# Replacements in a minibinder against FlgB

The surface covered by the binder consists of two helical stretches and a short loop of the flagellar basal body rod protein FlgB from Planctomycetota. It mixes aliphatic and aromatic side chains with polar and charged ones. All structures and binding effects described here are computed, and none is measured.

Target sequence: MGLSDTNVVLLSKLLDLTATKNKVIANNIANVNTPGYKKSDVSFEKELIKAVESKDIRKIQNLQESISVSNAKGTRKSGNNVDLDQELVSFYQMSDRHNIYLEILSQKFKGMIAAIQGK

Starting binder, 85 residues: MTKEERKEAAFELFQLLLKAAKSDSDGRKKLFDEAIDDIKVIAEENPDVKDDLLNILKEFKEKADKGMTIEEAGKLGVKFFDILD

Modelled complex:
Amino acid sequence: MGLSDTNVVLLSKLLDLTATKNKVIANNIANVNTPGYKKSDVSFEKELIKAVESKDIRKIQNLQESISVSNAKGTRKSGNNVDLDQELVSFYQMSDRHNIYLEILSQKFKGMIAAIQGK
Amino acid sequence: MTKEERKEAAFELFQLLLKAAKSDSDGRKKLFDEAIDDIKVIAEENPDVKDDLLNILKEFKEKADKGMTIEEAGKLGVKFFDILD
């Protein structure tokens, strides 16, 4: 009951957090040519680690990502600090993690159903 | 489709758009055609957002005929995430 429930909640939360980060990356790309635009960053890893270490399922469920405007220096004279190559790399890295989490969660559901059915 | 499956669909559509926007060859046309087919399938599976997805398909076809920049792919990606998330 406890460990399998916590793992499902954790994986579902990880999927939500990576989906949120991918959406923020899409918004940064959508504004790559917007004068004065400062990209947004999403952070959740430190708070996720703390929530997992607490072993409190409600802290995992209630975890809020931190979205902040980046102070990173841009080289563009428009004042825009979006680095398109960096955003694309970040997108593909998060996408790989999202697919890994989704595969793990799917296998846990299949295993649980098979155990119930005696398969 | 489940919420998780819809989030995955939005991600895959955005990935296709980014690949197509970086291509300037027949590969681009194939990627756009794949995205069009995927949008149609997703729209049929999700009646609550079908009209929104079909409207995006119309906008997508117009931009694909004129060429799509990476910035425009980003804007369409945001729409997919907003609709399917």

Each mutant is built on the baseline, the best design so far. Initially this is the starting binder, which has no reliable modelled position on FlgB.

Mutant 1. Against the baseline, F11Y, E71R and F81V are predicted to make a poorer binder. They add a hydroxyl in binder helix 1, and reverse a charge and remove a ring in helix 4. Neither design docks convincingly, so contacts offer no explanation.

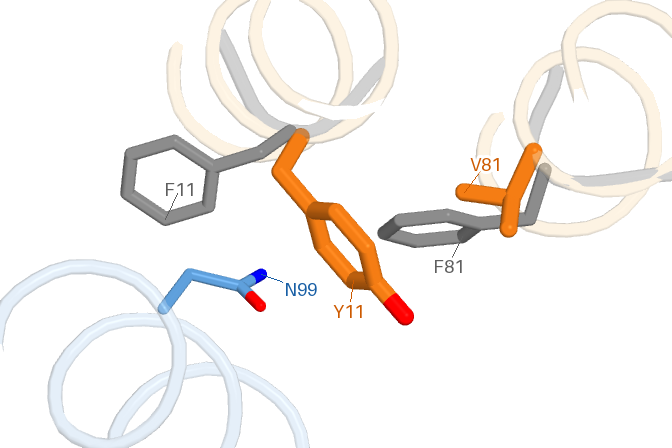
F11Y and F81V near target N99, with the old binder laid onto the new pose, old side chains in gray, new ones in orange and target residues in blue. Dashes in these pictures mark polar contacts in a single prediction; the description keeps to bonds found in a majority of the models.

Mutant 2. For F14A, predicted binding to the target is lower. An aromatic side chain in helix 1 shrinks to a methyl group, but the binder's placement stays too uncertain to identify a lost contact.

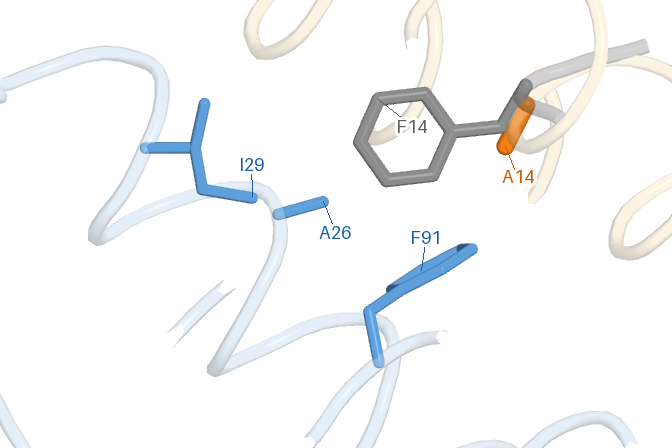
F14A with target A26, I29 and F91.

Mutant 3. F11W, E71S and F81H leave the binder's modelled hold looser than the baseline's. The ring at position 11 grows, while helix 4 loses a charge and takes a more polar ring. There is still no dependable complex to interpret.

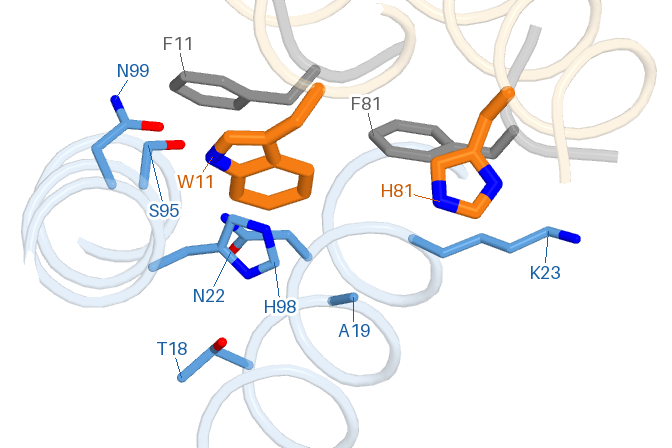
F11W and F81H with target residues including A19, N22, K23 and H98.

Mutant 4. For the binder carrying Q15I, computed association is disfavored relative to the baseline. Exchanging this helix 1 amide for a hydrophobic side chain leaves the docking unresolved, and the cause of the loss unknown.

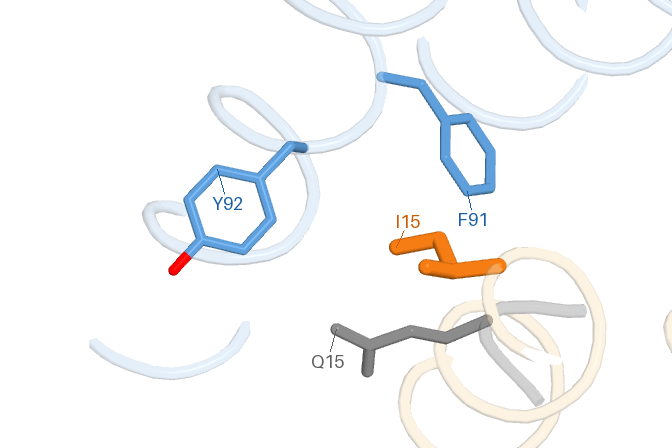
Q15I with target F91 and Y92.

Mutant 5. The predicted outcome of F11I is a large improvement in engaging the target. The binder now takes a well-defined position, with its I11 against target N22, F91, S95 and H98. Designs with phenylalanine, tyrosine or tryptophan here all lack such a position, which suggests that the site suits a branched aliphatic side chain better than a bulky ring. This mutant becomes the baseline.

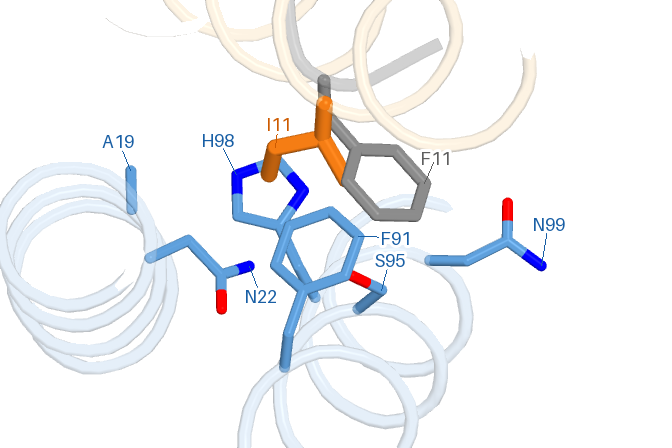
F11I with target A19, N22, F91, S95, H98 and N99.

Mutant 6. It seems from the predictions that L18I, K22M and D38E, placed in the baseline, are very unfavorable to binding. Beforehand, binder L18 rests on target L88 and F91, while K22 in helix 1 and D38 in helix 2 make no consistent contact. The mutant loses its defined docking. An indirect effect through the binder's own fold is possible, but no single replacement can be blamed.

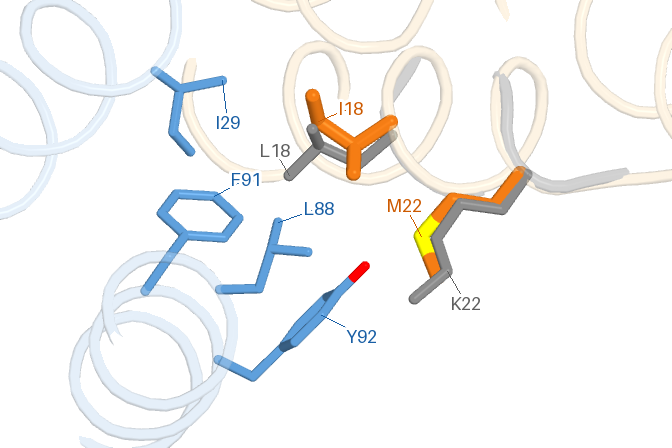
L18I and K22M, laid onto the earlier design's pose, with target I29, L88, F91 and Y92.

Mutant 7. Against the baseline, E8T, Q15G and L18I, all in helix 1, are predicted to make a better binder. Binder T8 keeps the glutamate's hydrogen bond and packing with target H98 but gives up N99 and L102. G15 only grazes target F91, where the glutamine packed, and I18 keeps target L88 but leaves F91. Elsewhere, binder I11 gains target A19 and binder F14 loses target I29. These mostly reduced contacts do not readily explain the gain, though L18I is evidently tolerable in this company. All three replacements carry forward.

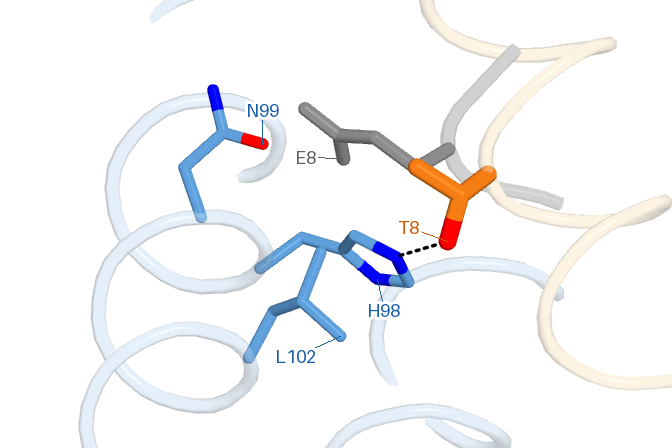
E8T with target H98, N99 and L102.

Mutant 8. For E4I, F14M and V78A, computed binding is higher. In helix 1, binder E4 sits near the like charge of target D16, whereas I4 lies against target L15. Trading repulsion for hydrophobic contact plausibly helps, although that change is not tested alone. Binder M14 keeps the ring's partners, target A26 and F91, and binder I18 regains F91. In helix 4, A78 only brushes target A26 and N27, which the valine packed against. This mutant is the new baseline.

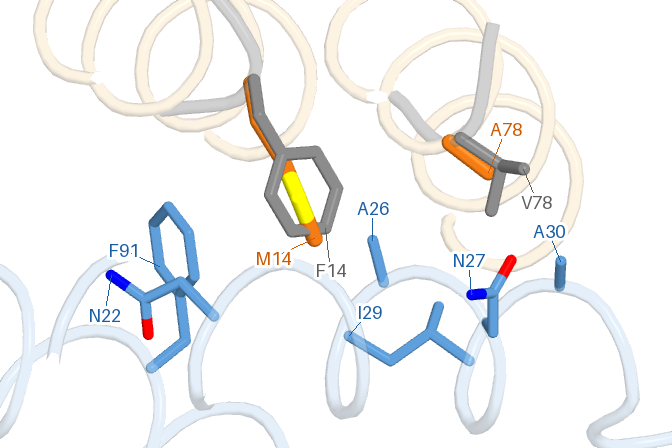
F14M and V78A with target residues including A26, N27 and F91.

Mutant 9. I70L, F81L and D85G leave the predicted hold looser than the baseline's. In helix 4, L70 still meets target L84 and L88, while L81 keeps target N22 and K23 but loses A26. Glycine at the binder's tail removes the salt bridge to target K23. These losses may outweigh a new contact between binder E71 and target A30.

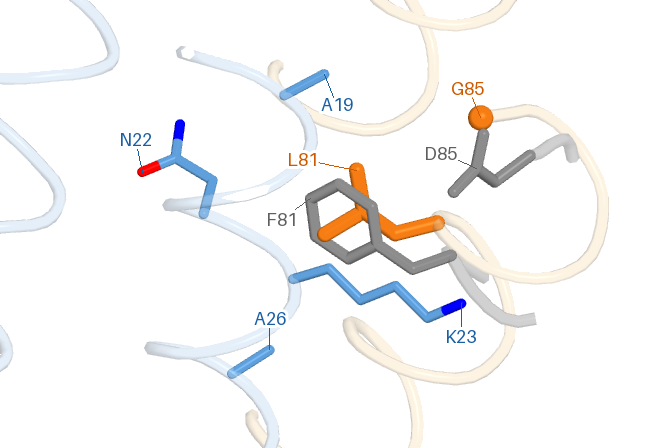
F81L and D85G with target A19, N22, K23 and A26.

Mutant 10. For the binder carrying I11V, M14Y and D85E, modelled association is strongly disfavored. Valine, one carbon smaller than isoleucine, retains target A19 but no longer reaches F91, S95 or H98. Binder Y14 keeps target A26 and F91, and E85 keeps the bridge to target K23 and adds packing, but binder I18 loses F91. An underfilled site at position 11 is a reasonable inference, though the larger, more polar tyrosine may contribute.

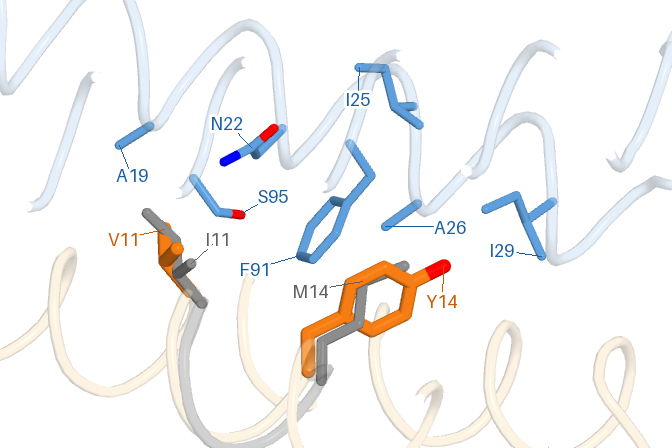
I11V and M14Y with target residues including A19, A26, F91 and S95.

Mutant 11. The expected outcome of K7I, A78V and D85E is a loss of engagement. In helix 1, I7 keeps target A19 and adds H98, but forfeits the lysine's salt bridge to target D16. Binder V78 restores packing with target A26 and N27, E85 still pairs with target K23, and I11 loses target F91. The added packing apparently fails to compensate, perhaps because the charge pair matters more.

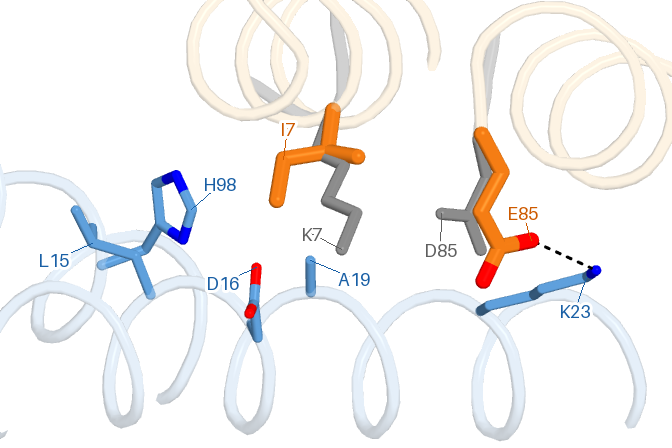
K7I and D85E with target L15, D16, A19, K23 and H98.

Mutant 12. In the model, T8S, F81Y and D82E seem unfavorable to binding. Binder S8 keeps the hydrogen bond to target H98 but, lacking threonine's methyl group, stops packing against it. In helix 4, Y81 retains target N22, K23 and A26, and E82 retains the salt bridge to K23. Binder I11 again loses target F91. Thinner packing along helix 1 is one possible cause.

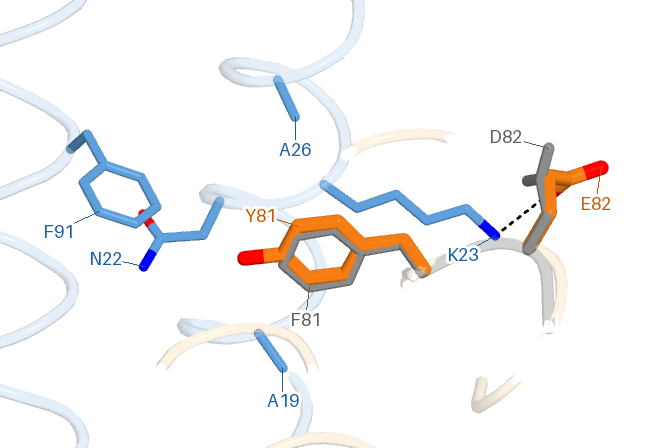
F81Y and D82E with target residues including N22, K23 and A26.

Mutant 13. Against the baseline, I4S, E71L and D85Y are predicted to make a far poorer binder. In the baseline, binder I4 touches target L15, D85 pairs with target K23, and E71 lies along target loop residues V32 and N33, hydrogen bonding to the latter. Each replacement removes chemistry suited to one of these partners, which together may be why the mutant cannot be placed reliably.

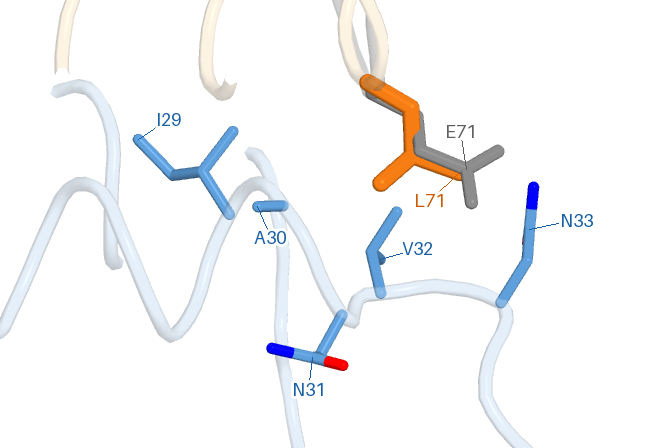
E71L with target I29, A30, N31, V32 and N33.

Mutant 14. For T8I, predicted binding is much lower. Isoleucine packs against target H98 and also reaches L102, but cannot make threonine's hydrogen bond to H98. Binder I11 also loses target S95. As the only replacement, T8I accounts for the drop, and the likely reason is that the histidine needs a polar partner more than extra hydrophobic surface.

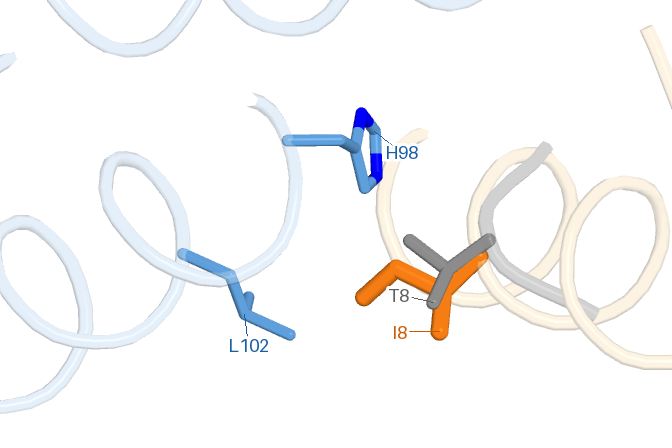
T8I with target H98 and L102.

Mutant 15. I4V, I70M and G74A leave the computed hold looser than the baseline's. Binder V4 only skims target L15 and L102, where isoleucine packed against L15. M70 keeps target L84 and L88. In helix 4, glycine's faint contacts with target A26, I29 and A30 give way to alanine packing on the last two, while binder I11 loses target F91. The shorter valine may cost grip, or the new methyl may shift the helix.

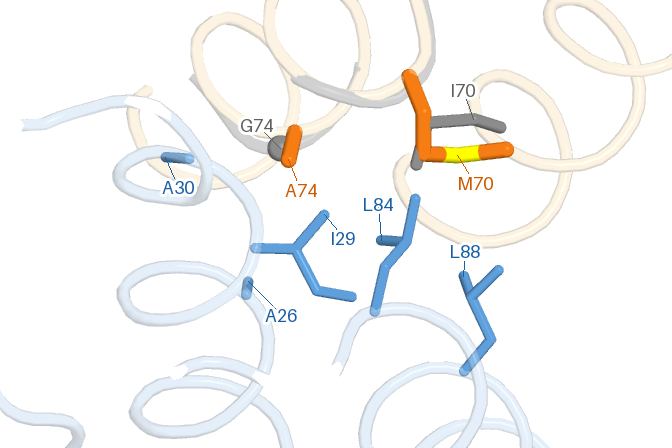
I70M and G74A with target A26, I29, A30, L84 and L88.

Mutant 16. For the binder carrying G15R, predicted association is on par with the baseline. Glycine hardly touches target F91, whereas arginine forms a salt bridge with target D96. Binder I11 loses F91, so gain and loss may cancel, or the bridge may simply be worth little. The replacement is not carried forward.

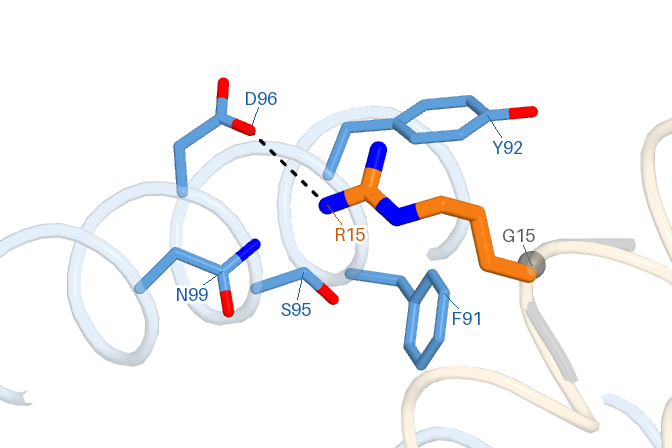
G15R with target F91, Y92, S95, D96 and N99.

Mutant 17. The modelled outcome of I11P, I18K and K75R is a large loss of engagement. The binder no longer docks in a trustworthy way. Proline probably distorts helix 1 where I11 met target A19, F91, S95 and H98, and lysine brings a charge where I18 met the hydrophobic target L88 and F91. K75R, at the helix 4 contact with target A30, is chemically milder, but the three effects cannot be separated.

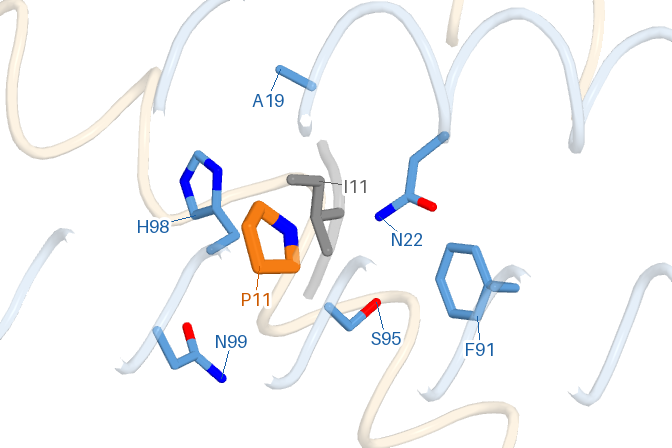
I11P, laid onto the earlier design's pose, with target residues including A19, F91, S95 and H98.

The best design overall is mutant 8, which carries E4I, E8T, F11I, F14M, Q15G, L18I and V78A. It has a confidently modelled interface and is predicted to bind far better than the starting binder.

Final sequence: MTKIERKTAAIELMGLLIKAAKSDSDGRKKLFDEAIDDIKVIAEENPDVKDDLLNILKEFKEKADKGMTIEEAGKLGAKFFDILD

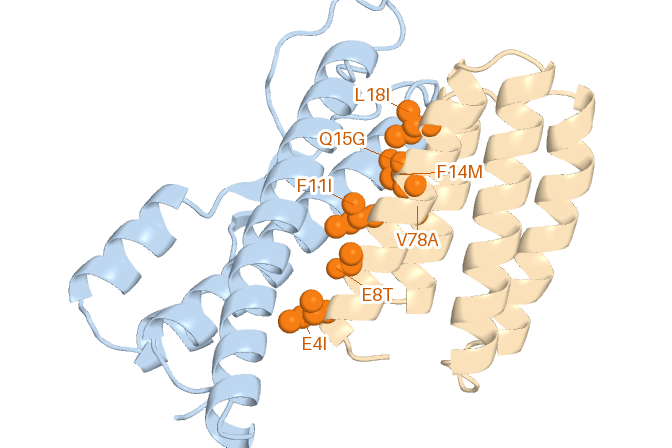
The whole final complex, with the target in pale blue, the binder in pale orange and side chains that differ from the start as orange spheres.

The predictions favor a binder that lays helices 1 and 4 against FlgB. The clearest preferences, each backed by a single replacement, are isoleucine at binder position 11, among target A19, F91, S95 and H98, and a hydrogen-bonding threonine at position 8 for target H98. The rest is inferred from contacts and combined replacements. Hydrophobic side chains suit binder positions 4 (target L15), 14 (A26 and F91), 18 (L88 and F91), 70 (L84 and L88) and 81 (N22, K23 and A26). Around them, the favored design matches target D16 with binder K7, target K23 with binder D82 and D85, and target N33 with binder E71.

The predictions argue against rings, valine or proline at binder position 11, a purely hydrophobic residue at 8, an acid at 4, a charge at 18, and giving up the polar pairings at 7, 71 and 85.